# Fitting a minibinder to a DUF721 domain

The target is a DUF721 domain-containing protein from candidate-phyla bacteria, and the sequence here may represent just one domain.

Target sequence: MNEPVHISLILKKVMEQVEKKLVENSITEDINWEKIVGEDLAKGSKVVGKKGKKLIVKVADTCYMFELNRMKNIIIDKVNLKSKIQISDIKIIVSLEEF

The binder is a three-helix protein of 84 residues.

Starting sequence: MSEEQKRRIRRIIRRALRRLLRAMRSGEEAYEEIEREVKEDVDEEIKDFTQDELREFLKEFASAAKRFLRRLRKEAKKKKKKKS

Modelled complex:
């Protein structure tokens, strides 16, 4: 294996990183999150991406996580009805520093 | 998109490619470290880009990377011929 092959792989990884950022921004624009979950829940949660058919949502604390989990099926139905994307699950990550 | 932002996009790309060229010419073999360095530099530079700017960056990067790789393969062929 030679140096051009290693460099080609690095360039591919950089492009994949940029593509991921573009997809994350696009998903945020497609979903009116506040309209789906309401103002109160939107204050402590936001959509940050999608992996396969799983919507990735960051929440400020476990209280928001429990509420979103309780409403998970309703949220999935609303996203599928009101947006261009189709999902089957929601993955929740707790991350206080983004709020 | 302004011409100033287009020039900035090209500058970011040229800097990434120059780092890779330097690594190749100096014989650096820590490819995982080089990858991380380049990815972090690019990510920092584009962190506030809009969707339109990201699309333009990706388009310009793919084009520049294609030309860069063609050049590197050409140089590798020259080295092989001289050894023969």
């Amino acid at each position: 294996m030679n140096e051009p092959v290693h460099i080609s792989l690095i360039l591919k990884k950089v492009m994949e990183q940029v593509e991921k950022k573009l997809v994350e921004n696009s998903i945020t624009e497609d979903i009116n999150w506040e309209k789906i979950v309401g103002e109160d829940l939107a204050k402590g949660s936001k959509v940050v991406g999608k992996k396969g058919k799983k919507l990735i949502v960051k929440v400020a604390d476990t209280c928001y996580m429990f509420e979103l989990n309780r409403m998970k099926n309703i949220i999935i139905d609303k996203v599928n009805l009101k947006s261009k994307i189709q999902i089957s699950d929601i993955k929740i990550i707790v991350s206080l520093e983004e709020f | 998109m302004s011409e100033e932002q287009k020039r900035r996009i090209r500058r970011i790309i040229r800097r990434a490619l120059r780092r890779l060229l330097r690594a190749m010419r100096s014989g650096e073999e820590a490819y995982e470290e080089i990858e991380r360095e380049v990815k972090e530099d690019v990510d920092e530079e584009i962190k506030d880009f809009t969707q339109d700017e990201l699309r333009e960056f990706l388009k310009e990067f793919a084009s520049a990377a294609k030309r860069f790789l063609r050049r590197l393969r050409k140089e590798a062929k020259k080295k092989k011929k001289k050894k023969s």

The site follows a helical stretch of the target, where Ile7, Ile10, Leu11, Val14, Met15, Val18 and Leu22 form a hydrophobic stripe bordered by polar residues. All structures and binding outcomes here are computed, and none has been tested experimentally. Each trial is compared with the reference, the best design so far.

## E35Q/V38W

Is the E35Q/V38W variant predicted to bind the target more strongly? No, it appears to bind far more weakly. In the binder's second helix, Glu35 rests against target Ile10 and Lys13, while Val38 grazes Val14. The variant has no reliable modeled placement, so its contacts are unknown. Tryptophan may be too bulky here, but the lost charge could also matter.

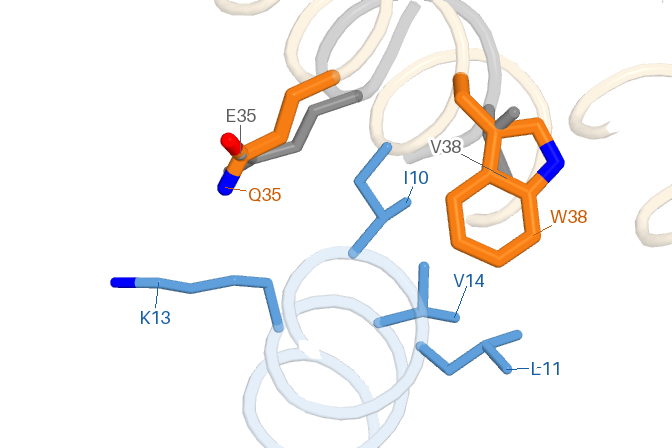
E35Q/V38W is overlaid on the earlier pose near target Ile10, Leu11, Lys13 and Val14, with old side chains gray, new ones orange and target residues blue. These views use one predicted model apiece and draw its polar contacts as dashes; the description keeps to bonds found in a majority of the models.

## Q51A/A65F

What is the expected binding outcome of Q51A/A65F? Probably improved binding. In the third helix, binder Gln51 touches target Leu22, Asn25, Ser26 and Glu29; alanine keeps only Asn25 and Glu29. Binder Ala65 reaches just Leu11, whereas phenylalanine also meets Ser8, Lys12 and Met15, plausibly filling spare room along the stripe. Binder Glu35 also gains a salt bridge to target Lys13. Neither swap can be credited alone, and both enter the reference.

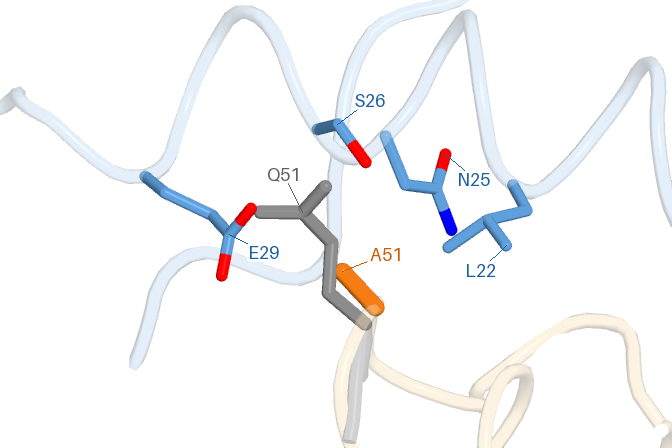
Q51A is shown near target Leu22, Asn25, Ser26 and Glu29, with the old binder overlaid on the new pose.

## L17W/L54M

Is L17W/L54M predicted to be a gain-of-affinity change? No, it sharply reduces modeled affinity. Binder Leu17, in the first helix, touches target Leu11, and Leu54, in the third, nestles against Lys21, Leu22 and Asn25. The variant finds no convincing arrangement on the target. A large ring or a more flexible chain could each spoil a close leucine fit.

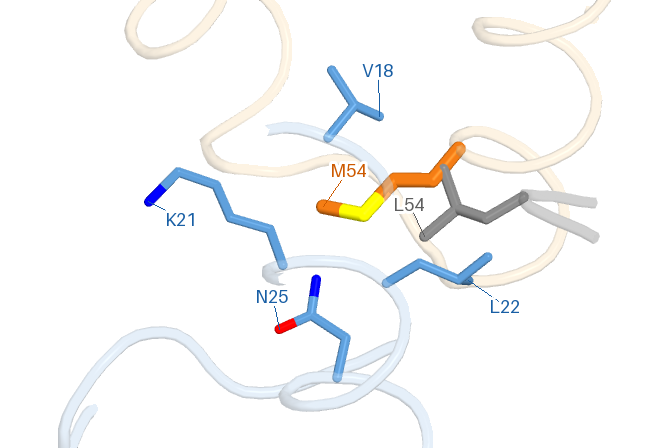
L54M is shown with target Val18, Lys21, Leu22 and Asn25.

## V38Y/F61M

Does V38Y/F61M raise predicted binding? It doesn't; it lowers it. Binder Tyr38 presses on target Val14, which valine only brushed. In the third helix, Phe61 covers target Leu11, Val14 and Met15; methionine trades Leu11 for Val18. Binder Leu20 and Val42 also lose their hold on parts of the stripe, suggesting that the added bulk at 38 or the missing ring at 61 shifts the packing.

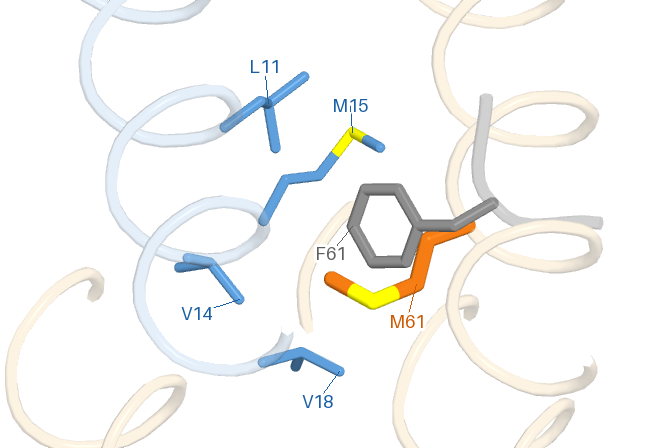
F61M is shown with target Leu11, Val14, Met15 and Val18.

## Y31L/F49M

Is the Y31L/F49M variant predicted to bind more strongly? Yes, it appears to. In the second helix, binder Tyr31 touches target His6, while leucine reaches Ile7 as well, as does binder Met24 now. A compact aliphatic chain may sit more easily at this end of the stripe. Loop position 49 keeps its backbone hydrogen bond to target Asn25, so the contacts reveal no benefit from methionine. Both swaps join the reference.

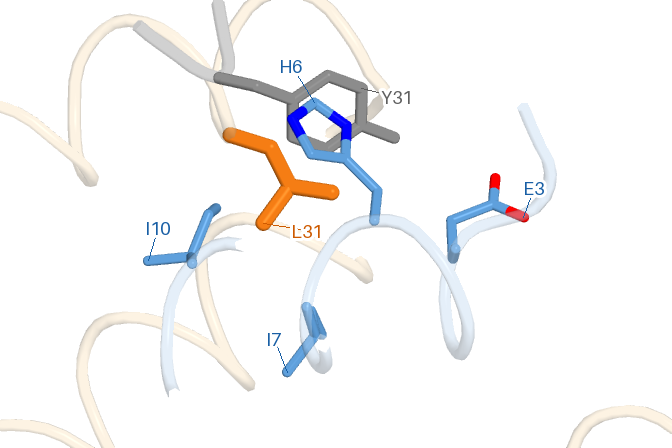
Y31L is shown with target Glu3, His6, Ile7 and Ile10.

## M24F/V42I

What is the expected outcome of M24F/V42I? Probably diminished binding. Binder Met24, in the first helix, touches target Glu3 and Ile7; phenylalanine leaves Ile7 and lies against Asn2, Glu3 and Pro4. In the second helix, Ile42 meets target Val14 just as valine does. Either lost hydrophobic contact or crowding could be responsible.

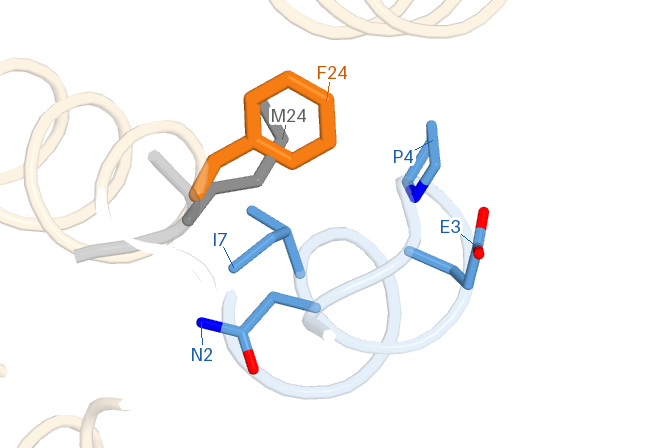
M24F is shown with target Asn2, Glu3, Pro4 and Ile7.

## V42I/K74A

Is V42I/K74A expected to gain affinity? No, it reduces predicted affinity. Binder position 42 still touches target Val14, and position 74, in the third helix, has no lasting target contact either way. Binder Asp43 even gains a hydrogen bond to target Gln17, so the contacts don't explain the decline. Two setbacks sharing V42I suggest that its extra carbon fits poorly.

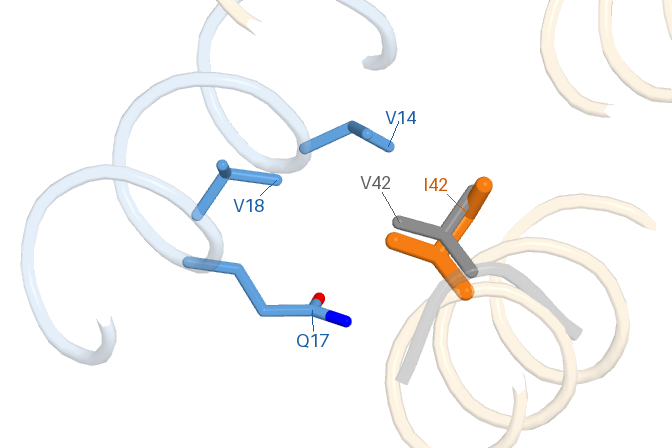
V42I is shown with target Val14, Gln17 and Val18.

## M24F/E53D

Does M24F/E53D raise modeled binding? It doesn't; binding is about flat. Binder Phe24 exchanges target Glu3 and Ile7 for Pro4. In the third helix, Glu53 forms a salt bridge with Lys58 on a target strand, which the shorter aspartate hardly reaches. New backbone hydrogen bonds to target Asn2 and Glu98 may compensate. M24F thus looks tolerable, adding to the suspicion of V42I. The reference stays.

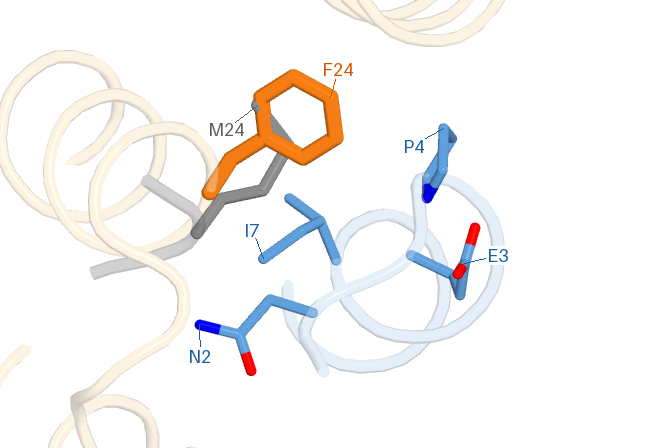
M24F is shown beside target Asn2, Glu3, Pro4 and Ile7.

## L31Y/E53T

Is the L31Y/E53T variant predicted to bind more strongly? No, it appears much weaker. Binder Tyr31 retains target His6 and Ile7 and adds Ile10, so lost contact there is not the explanation. Thr53 gives up the salt bridge to target Lys58, and binder Asp48 loses its backbone hydrogen bond to the same lysine. Unlike aspartate, threonine removes the negative charge, which may matter, although the return to tyrosine could contribute.

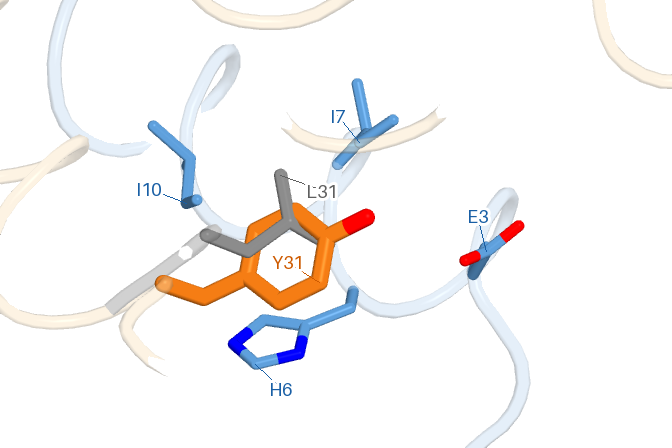
L31Y is shown with target Glu3, His6, Ile7 and Ile10.

## L54W/F65Y

What is the expected outcome of L54W/F65Y? Probably greatly diminished binding. Binder Leu54 fits against target Lys21, Leu22 and Asn25, and Phe65 against Ser8, Leu11, Lys12 and Met15. No dependable complex emerges for the variant. Tryptophan may not fit leucine's space, and tyrosine may bring a hydroxyl into largely nonpolar surroundings.

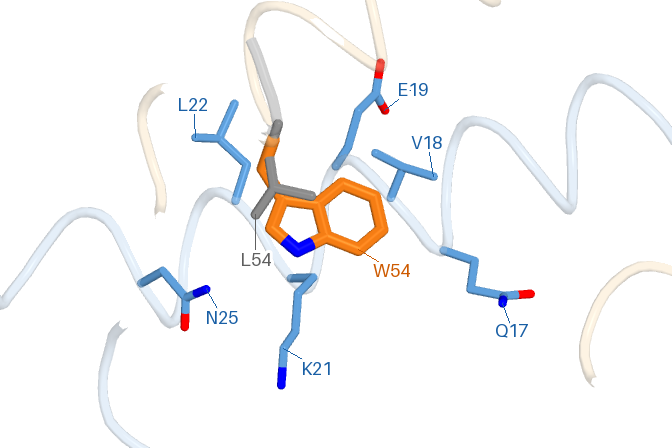
L54W is overlaid on the earlier pose near target Gln17, Val18, Glu19, Lys21, Leu22 and Asn25.

## E28A/F61L

Is E28A/F61L a predicted gain in affinity? No, modeled affinity is essentially unchanged. Binder Glu28, in the second helix, hydrogen-bonds to target His6 but sits near the like-charged Glu3; alanine removes both the bond and the repulsion. Leu61 keeps target Met15 and adds Val18, releasing Leu11 and Val14, while binder Phe65 picks up Val14. These exchanges may balance out, and neither swap is kept.

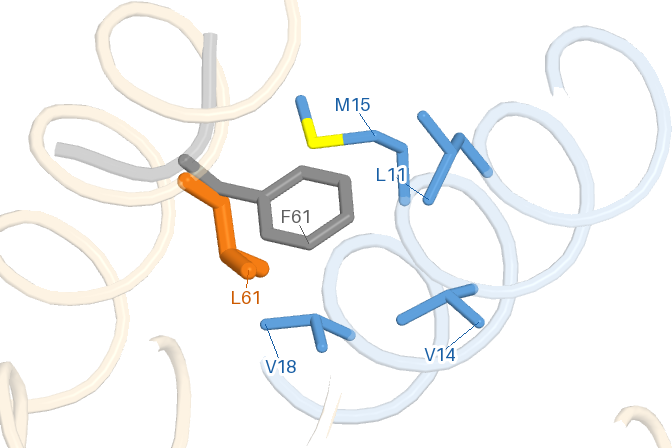
F61L is shown with target Leu11, Val14, Met15 and Val18.

## T50V/L54I

Does T50V/L54I raise predicted binding? It doesn't; it lowers it greatly. Binder loop residue Thr50 skims target Lys46, Val47, Val48 and Lys58, whereas valine skims Asn25, Lys50 and Ile56. Ile54 keeps leucine's partners, yet binder Asp48 and Glu53 both lose their bonds to target Lys58. Isoleucine's branching near the backbone, or the loss of threonine's hydroxyl, may displace this region.

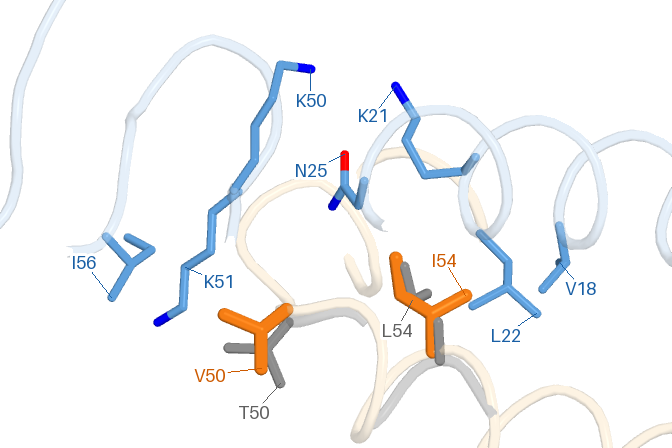
T50V/L54I is shown near target Val18, Lys21, Leu22, Asn25, Lys50, Lys51 and Ile56, with the old binder overlaid on the new pose.

## E53N/L69T

Is the E53N/L69T variant predicted to bind more strongly? No, it appears to bind more weakly. Neutral Asn53 on the binder loses the salt bridge to target Lys58. Farther along the third helix, Leu69 leans on target Ser8, which the smaller threonine scarcely meets. The result again hints that charge at 53 is useful, though threonine also favors helices less than leucine does.

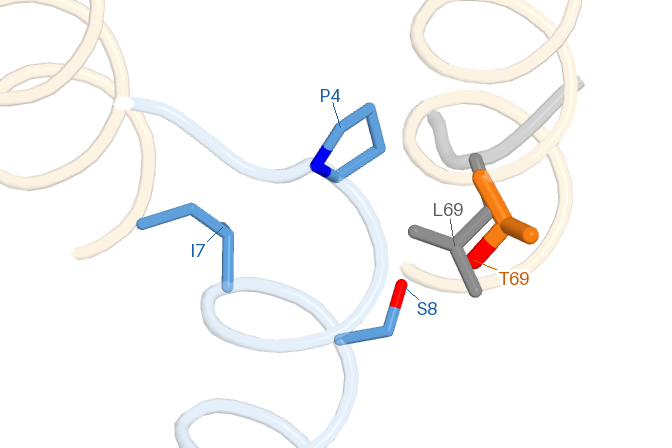
L69T is shown with target Pro4, Ile7 and Ser8.

## L17I/E35F

What is the expected outcome of L17I/E35F? Probably unchanged binding. Binder Ile17 leaves target Leu11 and only brushes Ile7 and Ile10. Phe35 sacrifices the salt bridge to target Lys13 but lies across Leu9, Ile10 and Lys13. Added hydrophobic contact may offset the losses, so the charge at 35 seems replaceable. The reference stands.

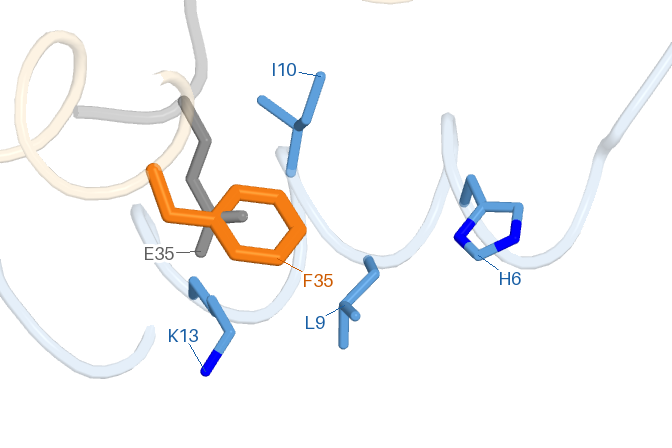
E35F is shown with target His6, Leu9, Ile10 and Lys13.

## R55F/F61R

Is R55F/F61R expected to gain affinity? No, it drastically reduces predicted affinity. In the third helix, binder Arg55 touches target Leu22 and forms a salt bridge with Glu29, while Phe61 covers Leu11, Val14 and Met15. The variant cannot be placed with any certainty. It removes a charge from beside its partner and puts one against the hydrophobic stripe, and both are likely to be costly.

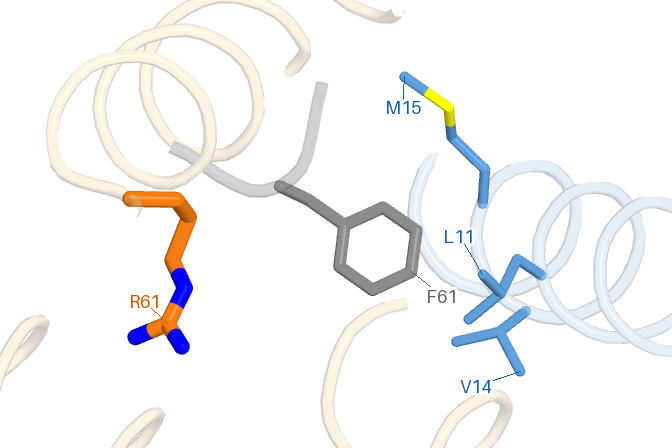
F61R is overlaid on the earlier pose near target Leu11, Val14 and Met15.

## L54I/F61L

Does L54I/F61L raise modeled binding? It doesn't; it lowers it steeply. Binder Ile54 still touches target Lys21, Leu22 and Asn25, and Leu61 again shifts toward Val18. Binder Leu17 and Val42 lose target Leu11 and Val14, respectively. Since F61L is tolerated alongside E28A, L54I is the likelier cause, although its own contacts don't show why.

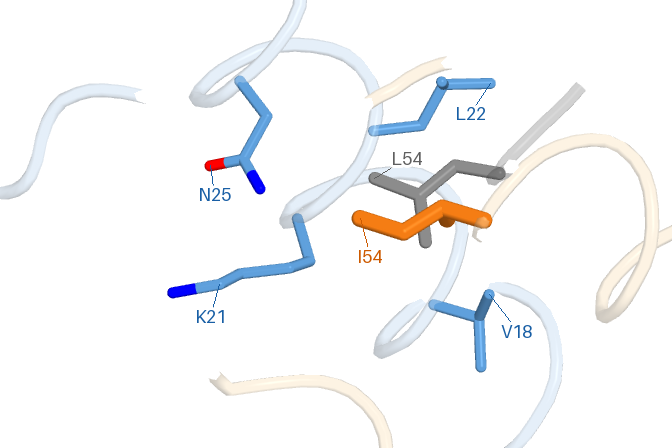
L54I is shown with target Val18, Lys21, Leu22 and Asn25.

## What this target wants

The best design carries Y31L/F49M/Q51A/A65F. It is predicted to bind far better than the starting design, with a confidently modeled interface.

Final sequence: MSEEQKRRIRRIIRRALRRLLRAMRSGEEALEEIEREVKEDVDEEIKDMTADELREFLKEFASAFKRFLRRLRKEAKKKKKKKS

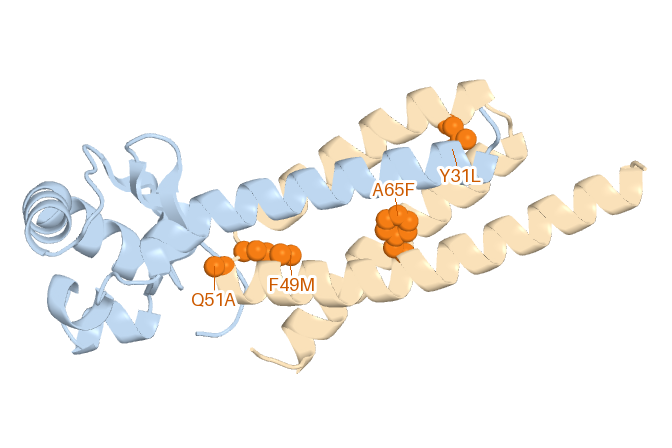
The final complex has the target in pale blue, the binder in pale orange and the side chains that differ from the start as orange spheres.

The predictions favor continuous hydrophobic cover of the target's stripe. Binder Leu17, Leu20, Met24, Leu31, Phe68 and Leu72 cover the end around target Ile7 and Leu11. Binder Val42, Phe61 and Phe65 hold the middle, and Ile46, Leu54, Phe57 and Leu58 continue toward target Val18 and Leu22.

Shape appears to matter as much as hydrophobicity. On the binder, the models favor leucine at 54, where every variant with a replacement fares far worse, along with valine at 38 and 42. They also favor phenylalanine at 65 and leucine at 31, each supported only together with its partner swap. Position 61 appears to need a nonpolar chain, with leucine tolerable in one setting. At the edges, the favored design pairs binder Glu53 with target Lys58 and Arg55 with Glu29, while position 35 looks more adaptable.

The predictions argue against large rings at binder positions 17, 38 and 54, a charge at 61, and neutralizing 53. Because every swap comes paired with another, these remain inferences about individual positions.